Minibinder design against a bacterial dTTP/UTP pyrophosphatase

Target, a bacterial dTTP/UTP pyrophosphatase: MEEQNYIVLASSSPRRERLLELTGIPFRTVPPGDDPPGREWEDPESFVVHSALGKASRVSELFPDRFVLGADTVVVLDGEILGKPETPEKAASMLRRLSGRSHLVYTGLALVHRALGLERRAVEVTRVWFSPLTEDEIRAYVSTGEPLDKAGAYGIQEKGGVFVERIEGSYTNVVGLPLATLTKMLREEGFIVPGGERGVLYRLRESEYALKGEKYGGDI

Starting minibinder: METEEQRRQREILKLVFSAILAANALIEEYRKAGDKENARKVKRIRSDLQDIFEDLLELFKDVKFSL

Backbone model:
Amino acid sequence: MEEQNYIVLASSSPRRERLLELTGIPFRTVPPGDDPPGREWEDPESFVVHSALGKASRVSELFPDRFVLGADTVVVLDGEILGKPETPEKAASMLRRLSGRSHLVYTGLALVHRALGLERRAVEVTRVWFSPLTEDEIRAYVSTGEPLDKAGAYGIQEKGGVFVERIEGSYTNVVGLPLATLTKMLREEGFIVPGGERGVLYRLRESEYALKGEKYGGDI
Amino acid sequence: METEEQRRQREILKLVFSAILAANALIEEYRKAGDKENARKVKRIRSDLQDIFEDLLELFKDVKFSL
Repeated sequence: MEEQNYIVLASSSPRRERLLELTGIPFRTVPPGDDPPGREWEDPESFVVHSALGKASRVSELFPDRFVLGADTVVVLDGEILGKPETPEKAASMLRRLSGRSHLVYTGLALVHRALGLERRAVEVTRVWFSPLTEDEIRAYVSTGEPLDKAGAYGIQEKGGVFVERIEGSYTNVVGLPLATLTKMLREEGFIVPGGERGVLYRLRESEYALKGEKYGGDI
Repeated sequence: METEEQRRQREILKLVFSAILAANALIEEYRKAGDKENARKVKRIRSDLQDIFEDLLELFKDVKFSL
């Protein structure tokens, strides 16, 4: 049904679409435009939140009566945000810098509903340890082309996953959408996660007209 | 450099996007005037435009949409 409750994912990332599908929450995807960056002078938490909020806010103009989810993910080493390398030489340089060390992956989430005047924000931070990498391993990986469109020059879900010795935090955060954090944020707004008996109710305000405790249908 | 086909695809996406924004403004004007009937009618039209926009995005996967 086209009027069933759904959220709008403000993203151009196929990885985030696939991750959001795992929740079972109905959604539509609308690209927010390319790379609306956070401000370069901000710390990483502020950077990803402002970027995520910018994406969600832009798309919410098209869908003012829907919850709109924005996200932004960066790799941080020594306080520096590592972007997408875009060239093989830059990818190799980033991998050398990450080799044998830990780094942080930050994802900011923003949930916006323009008609309700709602804005929620969250940040997830995960530490990732790389094994020491040889020049041969770096060269082989870079030759696949995989690192060129990925922050920090690697994808943990992809071939670059062999470089990751361990993580402390959320695996889905490292992929690009921290599902546990997202699910908590959505649950607080009345959405039902997969496996619940309720359908998705549009955010029912207990102080207005919501039927509390209803078990037959969903909420959002 | 985009092709002429890609430019036309981006152009229609921009036109539908603009129509949605115009519908938002018109809905607000009707609400302020107390005209609930026309606000509801334009909301339904906006819903159709949103569906069209989503269909066009799927059809034109290779076109980078940006404003």

Every structure and outcome here was predicted by computation, and none was measured.

The first variant made the binder swaps D51E and L67V, and it was predicted to bind more tightly than the start. The starting design could not be placed reliably on the target. Now Val67, at the end of the binder's tail, formed a backbone-to-backbone hydrogen bond with target Pro31 and nestled against target Arg58, Val59 and Leu62. Glu51, in the binder's second helix, made no lasting contact. That suggested the tail mattered more, though neither swap was tested alone. Both were kept.

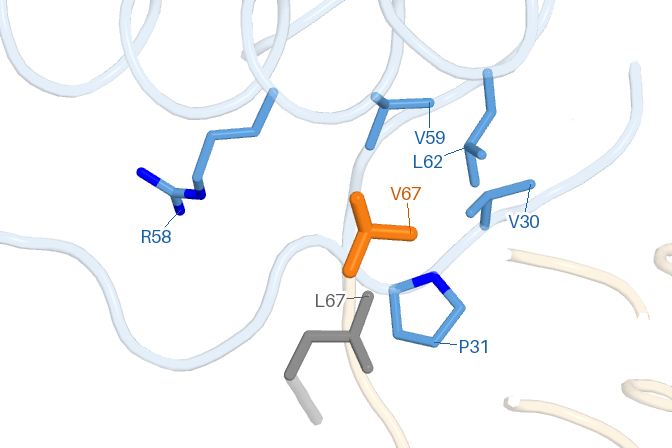
L67V near target Pro31, Arg58, Val59 and Leu62, with the old binder laid onto the new pose, the old side chain gray, the new one orange and target residues blue. These views use one predicted model apiece and draw its polar contacts as dashes; the text goes by what most predictions agree on, which may be fewer bonds.

K43R left predicted binding about the same. Lys43, in the binder's second helix, had only grazed target Asp65, and arginine found no regular partner. Exchanging positive side chains at such a marginal contact apparently mattered little, and the swap was not adopted.

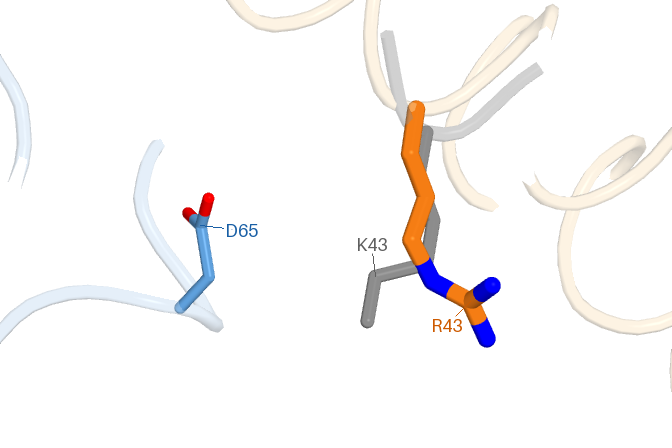
K43R beside target Asp65.

With K43N, R46Y and E51F, predicted binding was far weaker than for the best design so far. The binder no longer had a reliable placement. Of the three original residues, only Arg46 had been well engaged, lying against target Pro64 and forming a salt bridge with target Asp65. Losing that charge pair was a plausible cause, but the other swaps could have contributed.

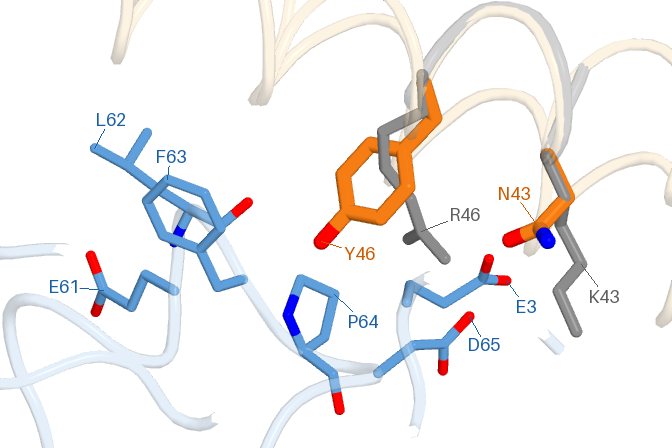
R46Y and K43N, with the variant laid onto the earlier design's pose, near target Leu62, Phe63, Pro64 and Asp65.

E54L brought a large predicted gain. In the binder's second helix, Glu54 had hydrogen-bonded to target Tyr6, paired with target Arg28 and rested against target Phe63. Leucine gave up the polar bonds and packed against all three. Two aromatic rings and an arginine's hydrocarbon stem probably suited a nonpolar side chain better than a carboxylate, which is costly to remove from water. Binder Glu51 also took up the hydrogen bond to target Tyr6, and binder Lys43 reached the backbone of target Gly217. This became the best design so far.

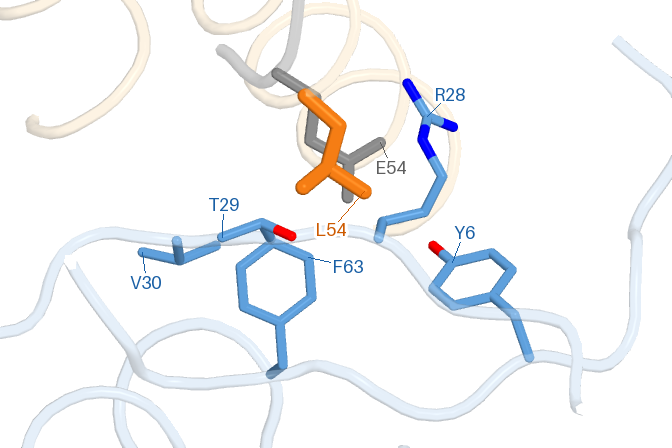
E54L among target Tyr6, Arg28, Val30 and Phe63.

The variant carrying D48A, E51D and L57A underperformed badly in silico. Binder Glu51 had bonded to target Tyr6 and formed salt bridges with target Arg28 and Arg66, whereas the shorter aspartate only brushed the tyrosine. Alanine at 57 lost the leucine's packing against target Val30 and Pro31. Since binder Asp48 had scarcely met the target, the shortening at 51 and 57 seemed the likelier explanation.

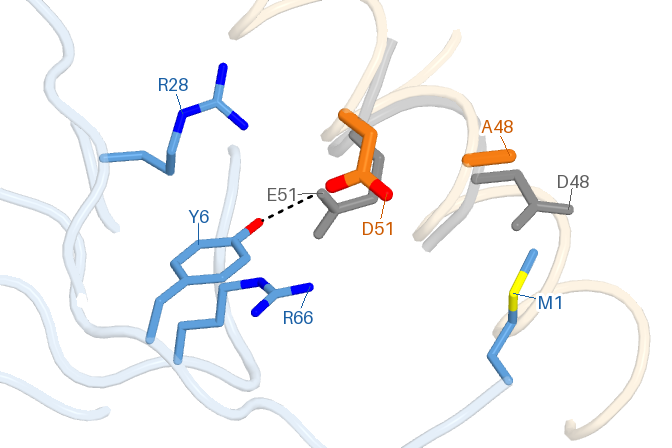
E51D and D48A with target Met1, Tyr6, Arg28 and Arg66.

R46F, F65M and S66N together produced a large predicted loss. Phenylalanine at 46 still lay against target Pro64 but could not replace the salt bridge to target Asp65. In the binder's tail, position 65 remained peripheral, Asn66 lost the serine's contact with target Pro31, and Val67 lost its backbone hydrogen bond to that proline. Either the helix or the tail could have accounted for the result.

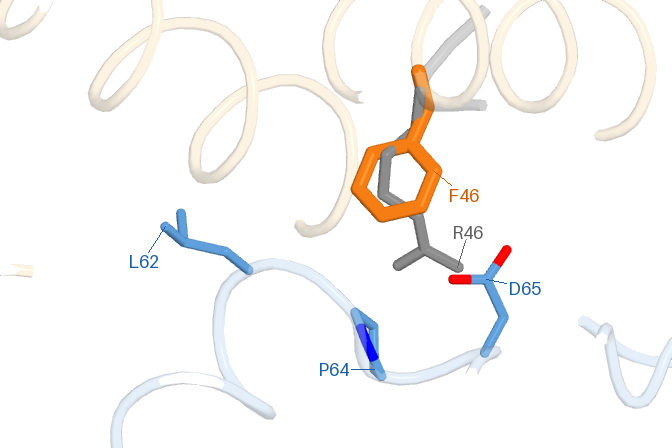
R46F beside target Leu62, Pro64 and Asp65.

A variant with R46G, E58L and V67W was predicted to bind more weakly. The tryptophan spread across target Pro32, Gly33, Arg58 and Val59 and hydrogen-bonded to the backbone of target Pro31. However, the binder lost the salt bridges from its Arg46 to target Asp65 and from its Glu58 to target Arg28, and glycine tends to destabilize a helix. Any benefit from the broader tail contact apparently fell short of these costs.

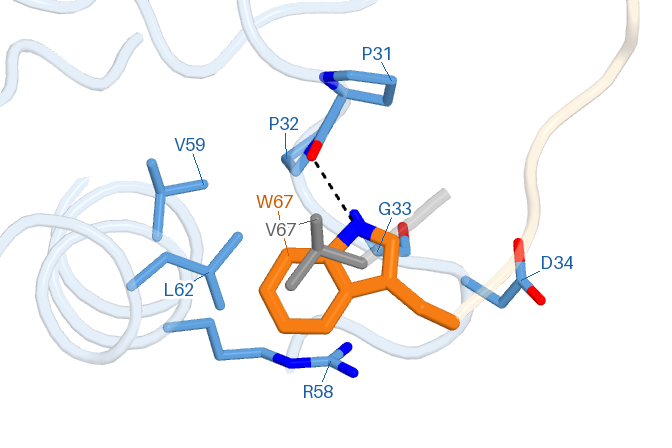
V67W near target Pro31, Pro32, Gly33, Arg58 and Val59.

Predicted binding was much weaker after I52M and L54D, and the model could no longer settle on a binding position. Binder Ile52 had made no regular contact, while binder Leu54 had sat among target Tyr6, Arg28 and Phe63. A short, charged side chain in that largely nonpolar site was the probable cause, in keeping with leucine's earlier advantage over glutamate.

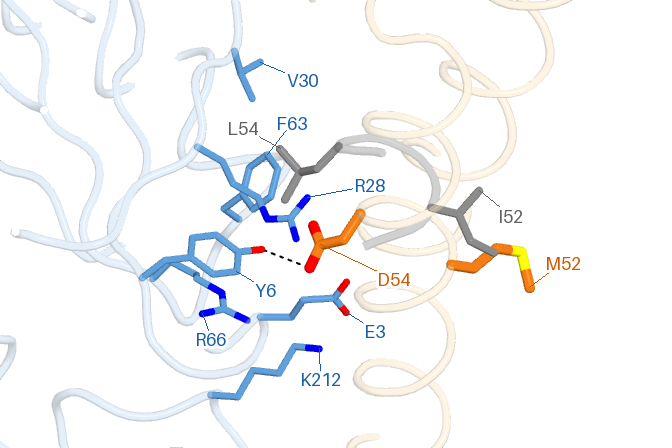
L54D and I52M with target Tyr6, Arg28, Val30 and Phe63.

Pairing Q50M with L54Y led to a large predicted loss. Binder Gln50 had hydrogen-bonded to target Asp65 and the backbone of target Leu62; methionine kept only the packing against target Phe63. Tyrosine at 54 retained the leucine's neighbors and bonded to target Tyr6, while binder Glu51 lost its own bond there. The missing amide, the bulkier ring or both may have been responsible.

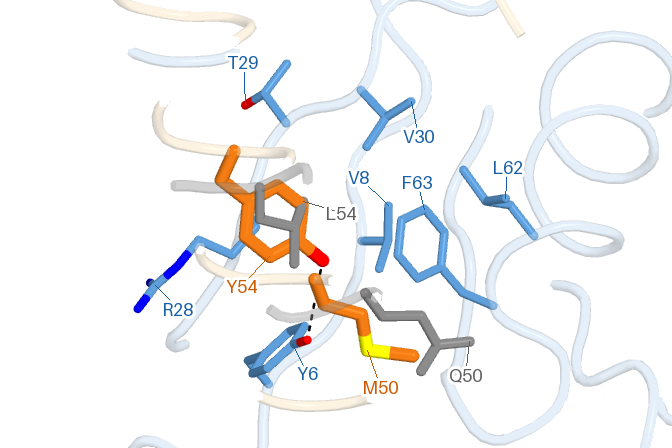
L54Y and Q50M near target Tyr6, Arg28, Leu62 and Phe63.

The combination of L21Q, Q50N and E51Y underperformed by a wide margin in silico. Leu21, in the binder's first helix, had packed against target Leu62, which glutamine hardly reached. Asparagine at 50 preserved the bond to that leucine's backbone but not the one to target Asp65. Tyrosine at 51 contacted target Glu3 and Tyr6 but gave up the salt bridges to target Arg28 and Arg66. Each swap removed something, so their effects could not be separated.

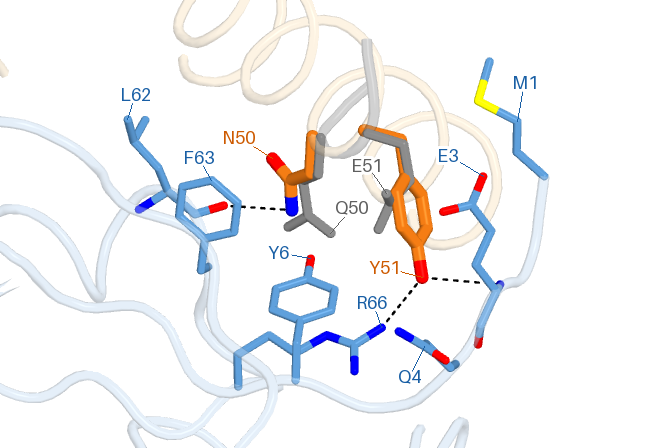
E51Y and Q50N with target Glu3, Tyr6, Leu62, Phe63 and Arg66.

Q50R and I52V weakened predicted binding. Arginine at 50 kept the contacts with target Leu62 and Phe63 and formed salt bridges with target Glu3 and Asp65, but it also approached the positive charge of target Arg66. Binder Glu51 ended up near the similarly charged target Glu3 and stopped packing against target Tyr6. Position 52 stayed out of contact. Repulsion may have offset the new charge pairs.

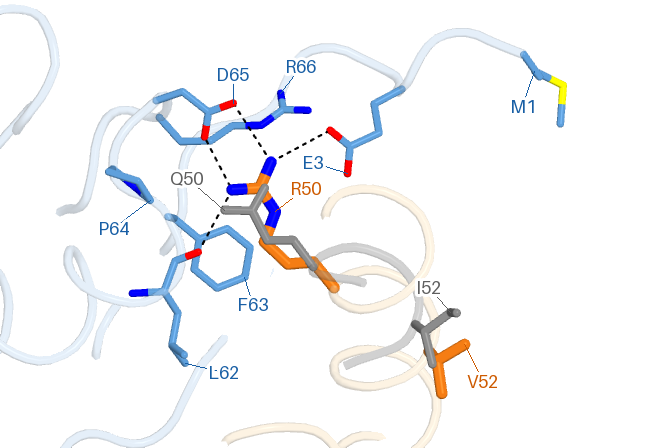
Q50R and I52V with target Glu3, Leu62, Phe63, Asp65 and Arg66.

The variant with F17H, E37K and K43R outperformed the best design so far in silico, and all three swaps were carried forward. Histidine at 17, in the first helix, lay against target Leu62 as phenylalanine had, and position 37 stayed off the interface. Arginine at 43 traded the lysine's bond to the backbone of target Gly217 for glancing contact with target Gly218, Asp219 and Ile220. These contacts did not explain the gain, and K43R alone had made no clear difference in an earlier design.

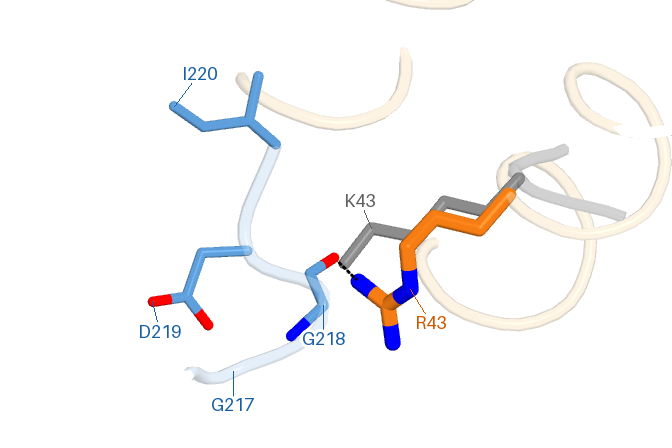
K43R beside target Gly217, Gly218, Asp219 and Ile220.

R46N, E58D and S66L gave a predicted loss. Leucine at 66 extended the tail's contact along target Pro31, Pro32 and Gly33, and aspartate at 58 maintained the salt bridge with target Arg28. Asparagine at 46, however, lost the arginine's hold on target Pro64, Asp65 and the backbone of Ile220. Binder Gln50, Phe53 and Leu57 also shed contacts, suggesting that the second helix sat less snugly.

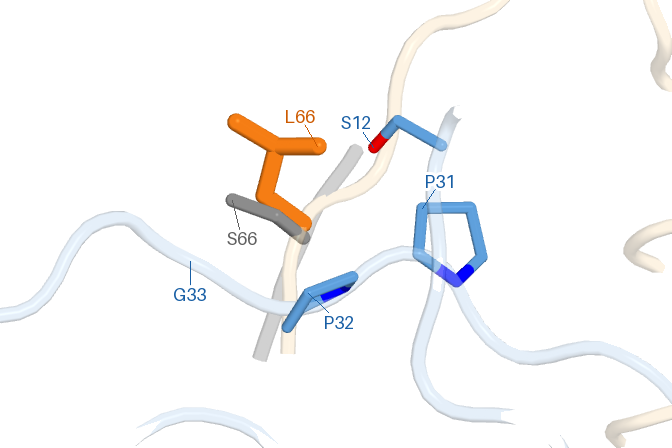
S66L near target Pro31, Pro32 and Gly33.

With H17Y, R43M and E58F, the binder was predicted to bind more weakly. Tyrosine at 17 still met target Leu62, and methionine at 43 found target Lys215. Phenylalanine at 58 gave up the salt bridge to target Arg28 and gained nothing in return. That was the clearest loss of contact, though its share of the outcome was not isolated.

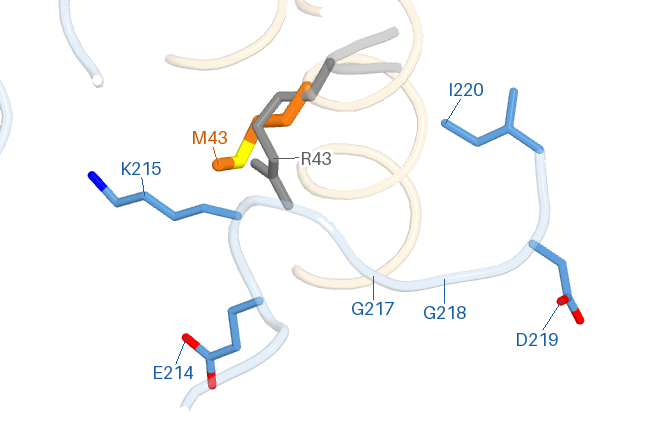
R43M near target Lys215, Gly218, Asp219 and Ile220.

N24Y and L57R made predicted binding far weaker. Asn24, in the binder's first helix, had hydrogen-bonded to the backbone of target Glu61, whereas tyrosine leaned on target Ile220. Arginine at 57 kept contact with target Pro31 but lost target Val30. Together with the earlier alanine variant, this hinted that position 57 needed a substantial nonpolar side chain, although both tests included other swaps.

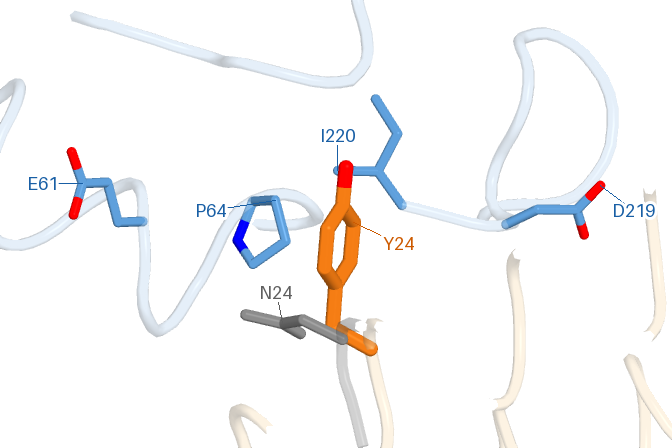
N24Y with target Glu61, Pro64, Asp219 and Ile220.

L21R combined with Q50V also caused a large predicted loss. Arginine at 21 formed a salt bridge with target Glu61 but no longer covered target Leu62. Valine at 50 touched target Phe63 without the glutamine's hydrogen bonds, and binder Phe53 lost contact with the same ring. The new charge pair seemed a poor exchange for that packing and bonding.

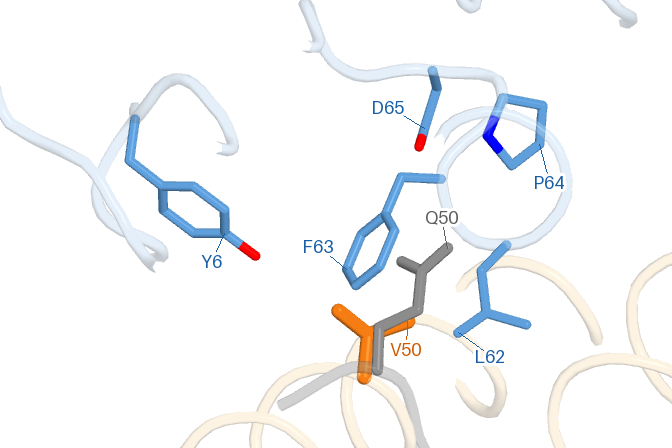
Q50V near target Leu62, Phe63, Pro64 and Asp65.

After D48N, predicted binding was essentially unchanged. Neither side chain at this second-helix position engaged the target consistently, which probably explained why removing the charge mattered so little. The binder kept Asp48.

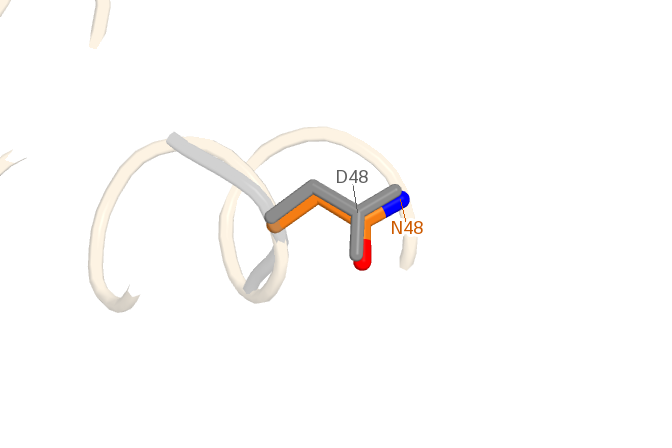
D48N, with no target residue close enough to be drawn.

A variant with R31K, R43F and F53Q underperformed heavily in silico. Lysine at 31 and phenylalanine at 43 both reached target Ile220, and the latter also met target Asp65. Glutamine at 53 lost the aromatic ring's packing against target Leu62 and Phe63, and binder Gln50 lost its bond to target Asp65. New contacts at the edge apparently could not make up for a gap in the center.

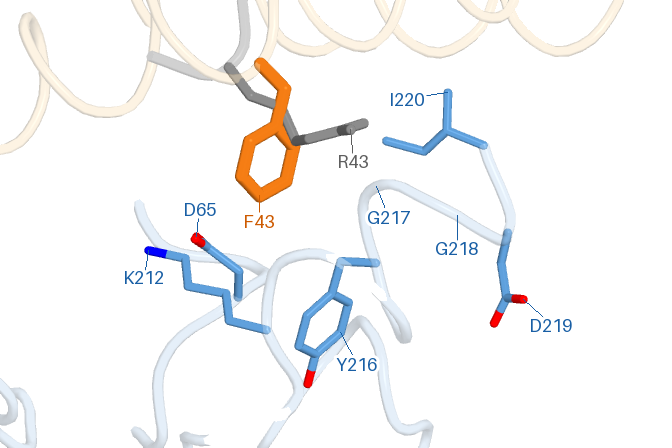
R43F near target Asp65, Tyr216, Asp219 and Ile220.

The best design overall carried F17H, E37K, K43R, D51E, E54L and L67V. It had a confidently modelled interface and was predicted to bind far more tightly than the start.

Final minibinder: METEEQRRQREILKLVHSAILAANALIEEYRKAGDKKNARKVRRIRSDLQEIFLDLLELFKDVKFSV

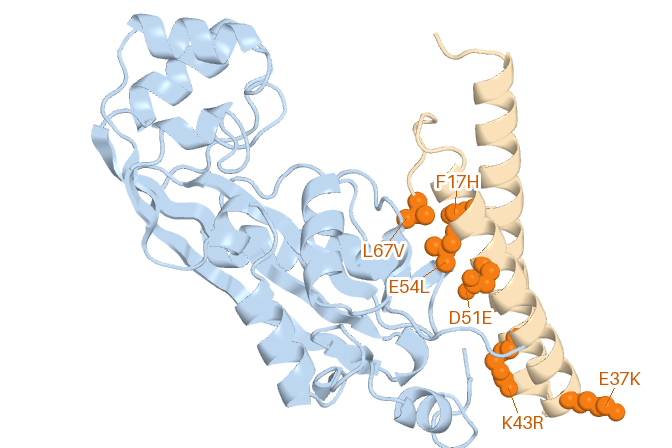
The whole final complex, with the target pale blue, the binder pale orange and side chains that differ from the start as orange spheres.

The predictions favored a nonpolar center over target Tyr6, Val30, Pro31, Leu62 and Phe63. Leucine at binder position 54 had the firmest support, as the only gain traced to a single swap. Binder Phe53 and Leu57 flanked it, while His17, Ile20 and Leu21 of the first helix covered target Leu62. In the binder's tail, the compact Val67 combined nonpolar packing with a backbone hydrogen bond to target Pro31, a residue that binder Ser66 also touched.

Around that center, the predictions favored polar side chains with suitable reach and charge. Binder Arg46 paired with target Asp65, binder Gln50 linked that aspartate to the backbone of target Leu62, and binder Asn24 bonded to the backbone of target Glu61. The binder's acidic Glu51, Asp55 and Glu58 gathered around target Arg28, with Glu51 also bonding to target Tyr6. Every variant that replaced binder Arg46, Gln50, Glu51 or Glu58 showed a predicted loss, though always alongside other swaps.

The predictions argued against an acid at binder position 54, polar replacements at 21, 53 or 57, shorter side chains at 50 or 51, and removing the charge at 46 or 58. Binder positions 43 and 48 tolerated conservative swaps, but extra contact from a bulkier tail or with the target's C-terminus never yielded a predicted gain when central contacts were lost.